# Design review: a minibinder against a bacterial DUF1203 domain-containing protein

The starting design was a 94-residue minibinder that laid four strands and its C-terminal tail against a bacterial DUF1203 domain-containing protein.

Target: MPLRYVPMSADDARRMREGEPDAYGNAPERQISDGSGVPCRHCLDYVEAGAPYLIFALRPFSSMQPYAETGPVFMHAEVCPAHDGKSLPPILVSRDNYLLRGYSDDERIVYGTGDVVARDDLETRAKELLARSDVAAVHVRSTRYNCYQCRIVGA

Starting binder: MDEKYNLNKPYSEFTLKIKGPSGEIYVVTVETFVNKGHILISITVFNSEGKIVAHLLEELEGVKTAEQLKNKILERAEELIKIYDLGNKEYFFD

This is the structural model for those sequences.
């Protein structure tokens, strides 16, 4: 089964760049990257040294519901291209391991799907999870700070 | 009984104010998710300027009472604050 990597939408990216309130109601914070690991959630690549980026709270779910957790993410402050959805994102090959978690079609955690995987096993494990009838999406999080990176669905 | 720490609600959101070792006051936003005996917590720490400085998402094990939930949340929040407040003030999220 082919995978699709789902970034933050262009509309959401534009709203944050325009300074609209984030998931906690705060304006995004602006910083300058030193090149030491600032993963953008729109292009799914790293913000290069010297480039500006935004810090804001994201709720990576389509609606308000009791299981929709919120947390901090980074994104390019200047316009960047959305990730193409097909290639393995640079932010998903740069760390030794990642945390995967399966979600149902109504965006609830599918318990028993949480797994820490080596980066070389990420795609294989995501395909295994998405092959389950009760898993509609896989979220990828960092293992160091447990921050949301992107969503994976079946194509 | 502390209404924040309620294992019978599927979702709760609340804030805490916690003083760090330097004397700085942090605001901690906590979300709890309870489903079929599984408990997930999300902790986001804001410094005195209102900036996000740390975050933790964790599925809890062995928590069966409101008091156990409270103790675990405070333990995690205080640990994040201590490390950030005493350290180089580097972000604890990515």
């Amino acid at each position: 089964m082919p995978l699709r990597y789902v970034p933050m939408s262009a509309d959401d990216a534009r709203r944050m760049r325009e300074g609209e309130p984030d998931a906690y109601g705060n304006a995004p914070e602006r910083q300058i990257s030193d090149g030491s690991g600032v993963p953008c959630r729109h292009c799914l690549d790293y913000v290069e040294a010297g480039a500006p980026y935004l810090i804001f709270a994201l709720r990576p779910f389509s609606s308000m519901q009791p299981y929709a957790e919120t947390g901090p993410v980074f994104m390019h402050a200047e316009v960047c291209p959305a990730h193409d959805g097909k290639s393995l994102p640079p932010i998903l090959v740069s760390r030794d391991n990642y945390l995967l978690r399966g979600y149902s079609d109504d965006e609830r955690i599918v318990y028993g799907t949480g797994d820490v995987v080596a980066r070389d096993d990420l795609e294989t494990r995501a395909k295994e999870l998405l092959a389950r009838s009760d898993v509609a999406a896989v979220h990828v999080r960092s293992t160091r700070y447990n921050c949301y990176q992107c969503r994976i669905v079946g194509a | 009984m502390d209404e924040k720490y309620n294992l019978n609600k599927p979702y709760s959101e609340f804030t805490l104010k916690i003083k760090g070792p330097s004397g700085e006051i942090y605001v901690v936003t906590v979300e709890t998710f309870v489903n079929k005996g599984h408990i997930l917590i999300s902790i986001t720490v804001f410094n005195s300027e209102g900036k996000i400085v740390a975050h933790l998402l964790e599925e809890l094990e062995g928590v069966k009472t409101a008091e156990q939930l409270k103790n675990k949340i405070l333990e995690r929040a205080e640990e994040l604050i201590k490390i950030y407040d005493l350290g180089n003030k580097e972000y604890f999220f990515d």

The binder's strands covered the target's Tyr24, Tyr111 and Pro66–Thr70 loop. In the tail, Phe93 rested on target Ile55, Pro72 and Phe74, while Asp94 paired with target Arg95. All structures and changes in binding here came from computation, not measurement.

## 1. F33N

The F33N mutant was predicted to lose affinity. On the binder's second strand, Phe33 had lain along target Pro66, Tyr67, Ala68 and Glu69. The mutant could not be placed reliably, but a small polar amide probably could not cover this loop as the ring had.

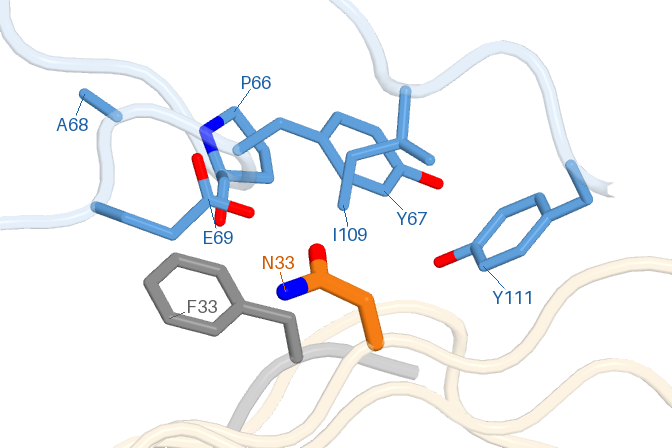
F33N, with the old side chain gray, the new one orange, and target residues including Pro66, Tyr67, Ala68 and Glu69 blue. These views use one predicted model apiece and draw its polar contacts as dashes; the text goes by what most predictions agree on, which may be fewer bonds.

## 2. Y11E

Y11E likely disfavored complex formation. Binder Tyr11, on the first strand, had leaned against target Pro66. The mutant's pose was uncertain, though a charged carboxylate is plausibly a poor substitute for an aromatic ring beside proline.

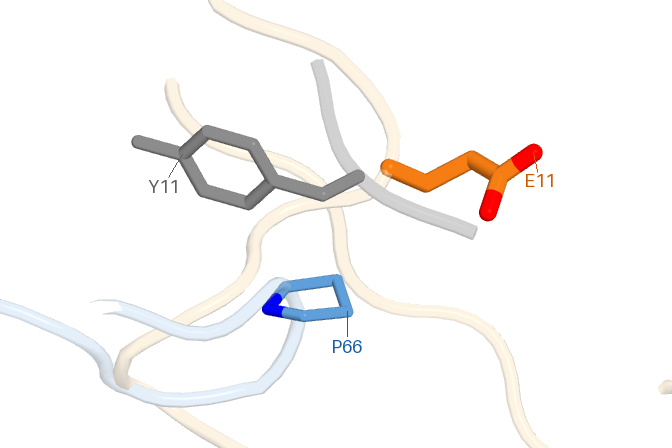
Y11E, laid onto the parent's pose, beside target Pro66.

## 3. N35D

Relative to the parent, N35D made a far better predicted binder, and it was carried forward. Asn35, on the second strand, had touched target Tyr67 and Tyr111. Aspartate packed against target Pro66 and Tyr111, hydrogen-bonded to Tyr111 through both side chain and backbone, and formed a salt bridge with Arg108. Elsewhere, binder Glu59 gained a hydrogen bond to target Tyr67. The two side chains are similar in size, so the benefit probably came from the carboxylate's charge and ability to accept hydrogen bonds.

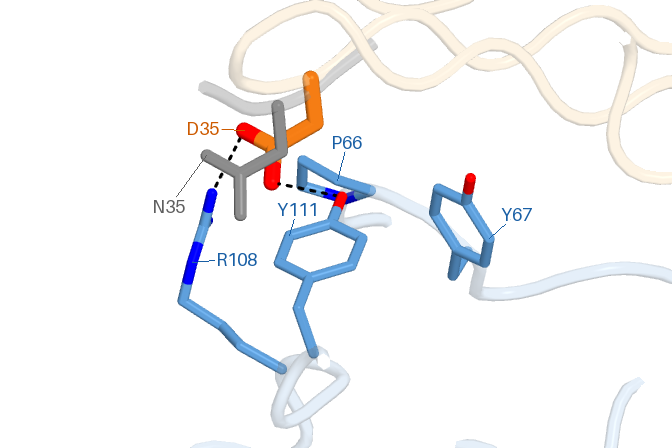
N35D among target Pro66, Tyr67, Arg108 and Tyr111.

## 4. L57Y

The L57Y mutant was dropped, with worse modelled binding. On the fourth strand, Leu57 had packed against target Glu69, Arg141 and Asn146. Tyrosine kept the backbone hydrogen bond to Asn146 but lost Arg141. Contacts around binder Asp35 also shifted, and binder Glu31 lost a hydrogen bond to target Thr70, suggesting that the larger ring disturbed how the sheet sat.

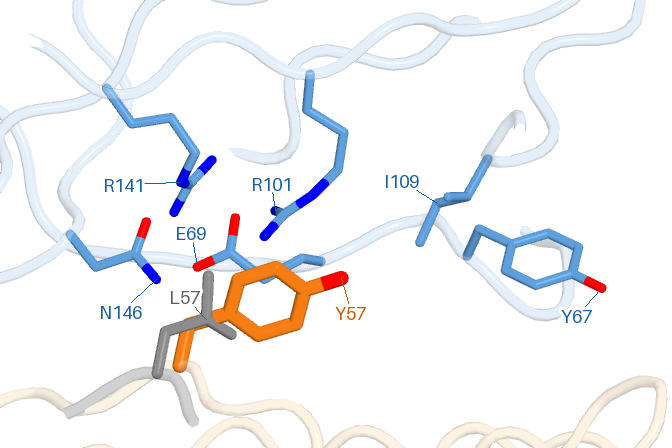
L57Y near target Glu69, Arg141 and Asn146.

## 5. F93K

In the prediction, F93K seemed to bind far less strongly than the parent. The tail's Phe93 had covered a nonpolar patch of target Ile55, Pro72 and Phe74. No trustworthy pose emerged for the mutant, but a flexible, charged lysine presumably suited that patch poorly.

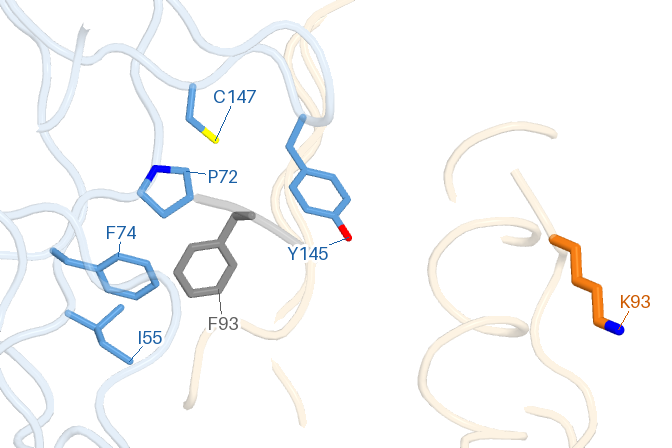
F93K, laid onto the parent's pose, with target Ile55, Pro72 and Phe74.

## 6. H55S

The H55S mutant suffered a large loss of predicted affinity. His55, on the fourth strand, had rested on target Pro72. Serine was probably too short to replace that ring, although the mutant's placement was too uncertain to confirm it.

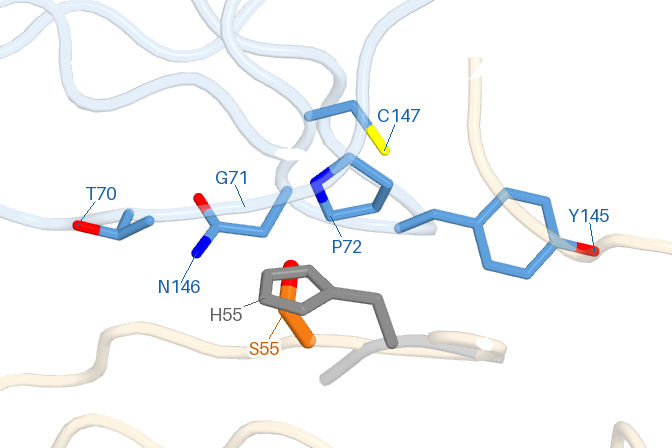
H55S facing target Thr70, Gly71 and Pro72.

## 7. E31R

E31R was predicted to strongly disfavor complex formation. Glu31, on the second strand, had hydrogen-bonded to both the backbone and side chain of target Thr70. Arginine only grazed Thr70 and target Tyr24, and binder Phe33 lost contact with target Ala68. A long hydrogen-bond donor apparently could not stand in for an acceptor.

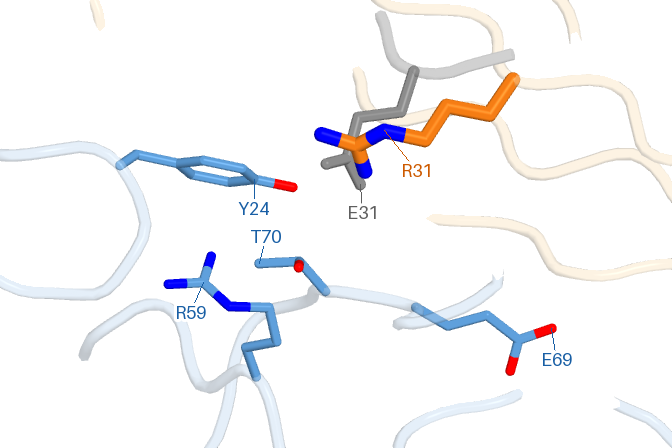
E31R with target Tyr24, Arg59, Glu69 and Thr70.

## 8. S22D

Compared with the parent, S22D gave a poorer predicted binder. Neither residue at this binder loop position made lasting contact with the target. Binder Tyr91 lost its packing on target Phe74, but the contacts offered no direct explanation.

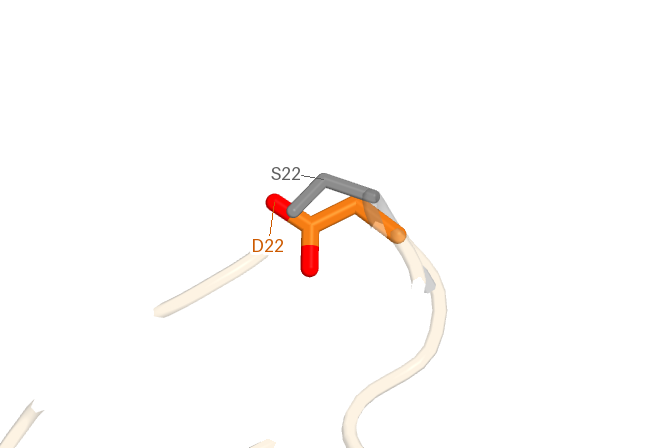
S22D, with no target residue close enough to be drawn.

## 9. F92L

The F92L mutant was a keeper: it bound better in the model and became the parent. Both side chains at this tail position lay against target Tyr145, so an aromatic ring appeared unnecessary. The unchanged contacts did not explain the gain.

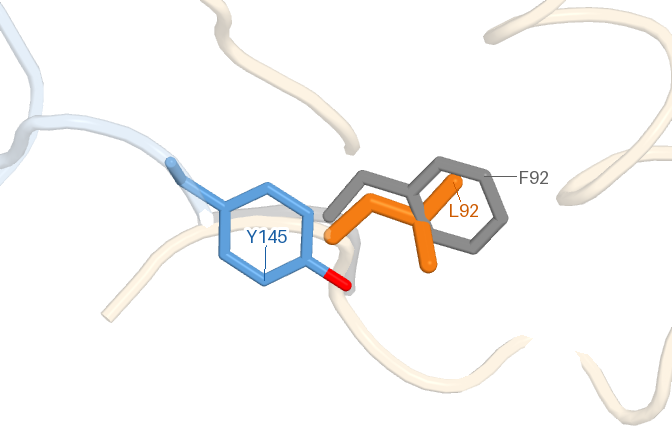
F92L beside target Tyr145.

## 10. D35G

D35G appeared, by computation, to bind far less strongly than the parent. Binder Asp35 had packed against target Pro66 and Tyr111 and hydrogen-bonded to the latter, whereas glycine scarcely reached target Tyr67 and Tyr111. Binder Leu40 also lost contact with Tyr67. Removing the side chain probably cost an anchor and may have loosened the strand.

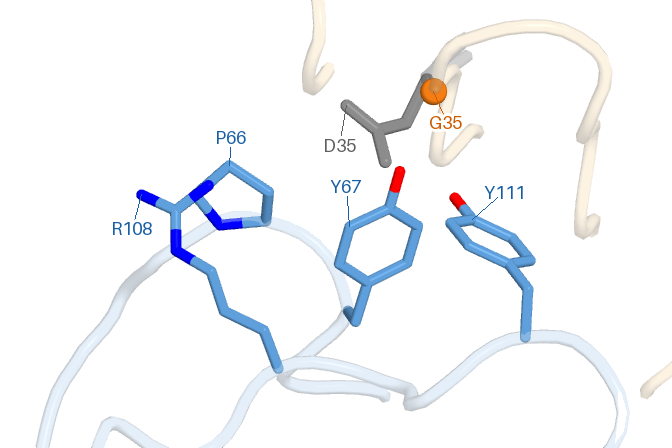
D35G among target Pro66, Tyr67, Arg108 and Tyr111.

## 11. F93H

The F93H mutant was predicted to lose much of its affinity. Like the lysine mutant, it had no dependable pose. Histidine retained a ring, but a smaller, polar one, suggesting that target Ile55, Pro72 and Phe74 needed a hydrophobic partner.

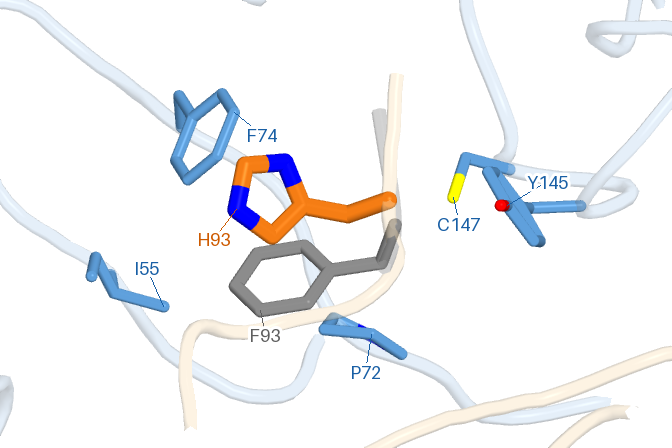
F93H near target Ile55, Pro72 and Phe74.

## 12. H55Y

H55Y likely favored complex formation and was carried forward. Where histidine had packed only against target Pro72, tyrosine also reached Thr70, Gly71 and Cys147 and hydrogen-bonded to the Thr70 backbone. Together with the serine result, this suggested that the site rewarded reach and ring surface. The neighbors also rearranged: binder Ser42 lost its own bond to that backbone, and binder Glu13 and Glu31 replaced Thr44 and Phe46 against target Tyr24.

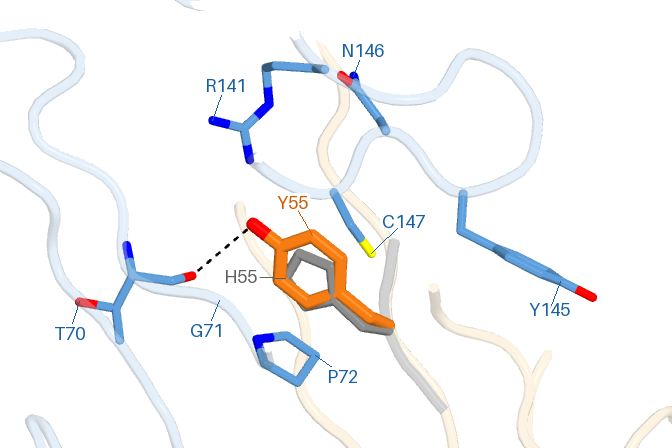
H55Y with target Thr70, Gly71, Pro72 and Cys147.

## 13. D94P

Relative to the parent, D94P made a far poorer binder in the model. The binder's terminal Asp94 had formed a salt bridge with target Arg95, a hydrogen bond to Ser142 and a backbone hydrogen bond to Arg41. Proline only brushed the surrounding surface. Its rigid, uncharged side chain presumably could not sustain this polar network.

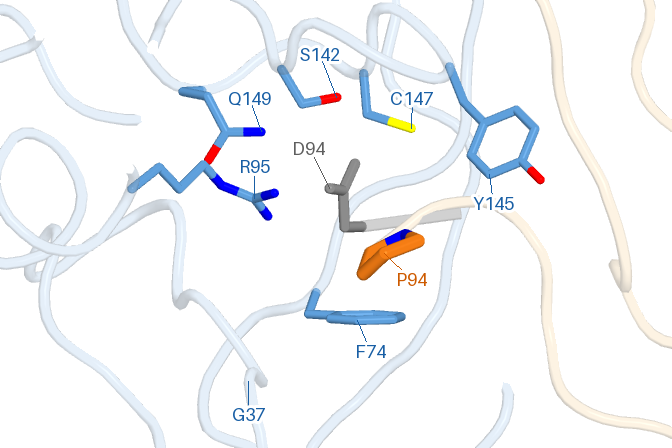
D94P among target Arg95, Ser142, Tyr145 and Gln149.

## 14. E31Q

The E31Q mutant brought no predicted gain or loss, so the parent stayed. Glutamine kept the hydrogen bonds to target Thr70 but gave up the parent's contacts with target Tyr24 and its salt bridge to Arg59. Read alongside E31R, this implied that bonding to Thr70 mattered more than negative charge.

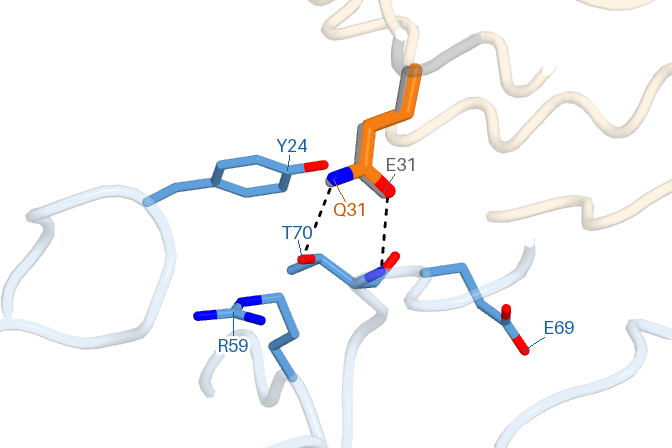
E31Q with target Tyr24, Arg59, Glu69 and Thr70.

## 15. E59K

As modelled, E59K seemed to bind much more weakly than the parent. Binder Glu59, on the fourth strand, had packed against and hydrogen-bonded to target Tyr67, which lysine hardly touched. Losing that bond probably hurt, and a positive charge near target Arg101 may have added to the cost.

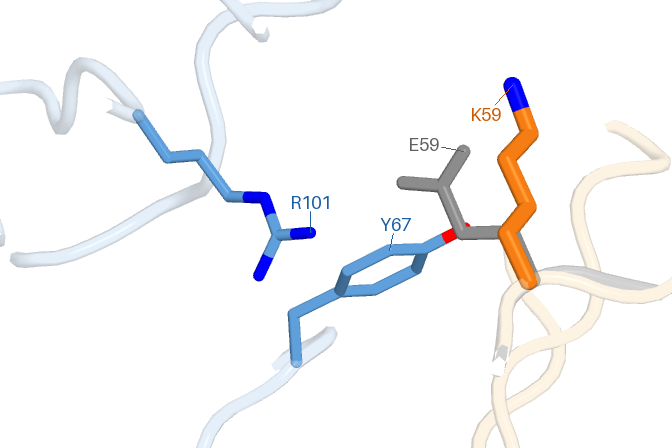
E59K near target Tyr67 and Arg101.

## 16. K51R

The K51R mutant kept its predicted affinity and was not adopted. In this binder loop, both residues packed against target Glu29 and formed a salt bridge with it, so either long cation appeared to serve.

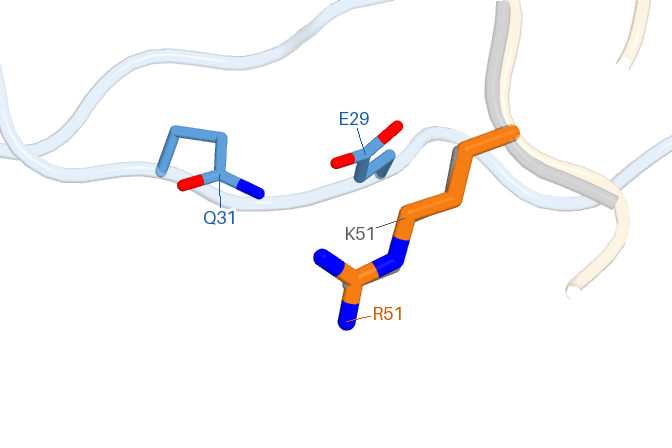
K51R beside target Glu29 and Gln31.

## 17. Y11F

Y11F likely left complex formation unaffected, and the parent was retained. In this parent, binder Tyr11 rested on target Met64, as did phenylalanine. Given the earlier loss with glutamate, the ring seemed to matter more than its hydroxyl.

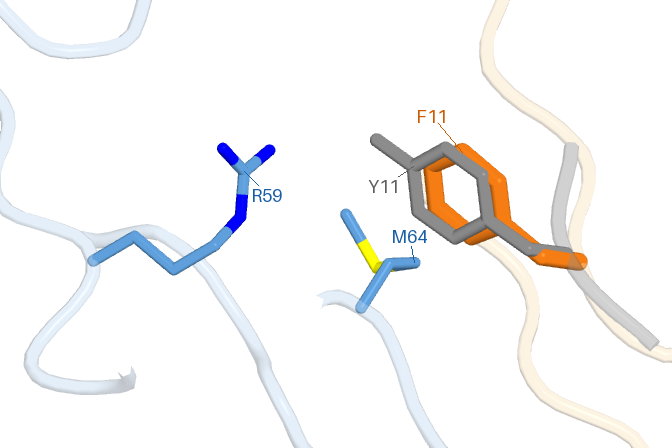
Y11F near target Arg59 and Met64.

## What the target wanted

The best design carried N35D, H55Y and F92L. It was predicted to bind far better than the start, with a confidently modelled interface.

Final binder: MDEKYNLNKPYSEFTLKIKGPSGEIYVVTVETFVDKGHILISITVFNSEGKIVAYLLEELEGVKTAEQLKNKILERAEELIKIYDLGNKEYLFD

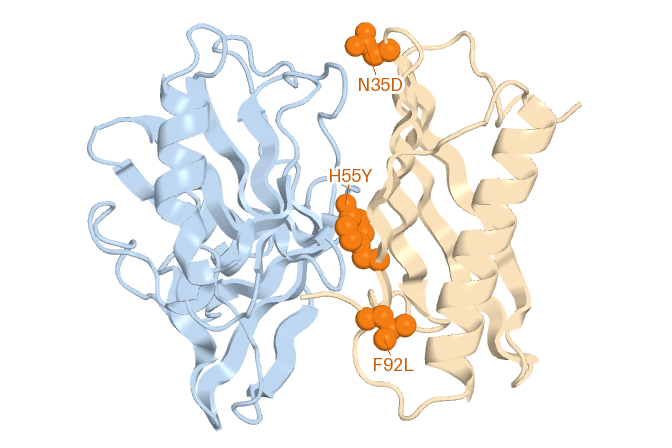
The final complex, with the target pale blue, the binder pale orange and side chains that differ from the start as orange spheres.

On the binder's sheet, the predictions favored aromatic rings along the target's Met64–Pro72 stretch: tyrosine or phenylalanine at 11, phenylalanine at 33 and tyrosine at 55. They also favored hydrogen-bond acceptors, with Asp35 facing target Tyr111, Glu59 facing target Tyr67, and glutamate or glutamine at 31 facing target Thr70. In the tail, they preferred Leu92, hydrophobic Phe93 on the nonpolar patch and acidic Asp94 by target Arg95. Binder position 51 accepted lysine or arginine.

The predictions argued against positive charge at binder positions 31 and 59, polar replacements for the rings at 11, 33 and 93, and very small residues at 35 and 55. They also disfavored tyrosine in place of Leu57, proline at 94 and, for unclear reasons, aspartate at 22.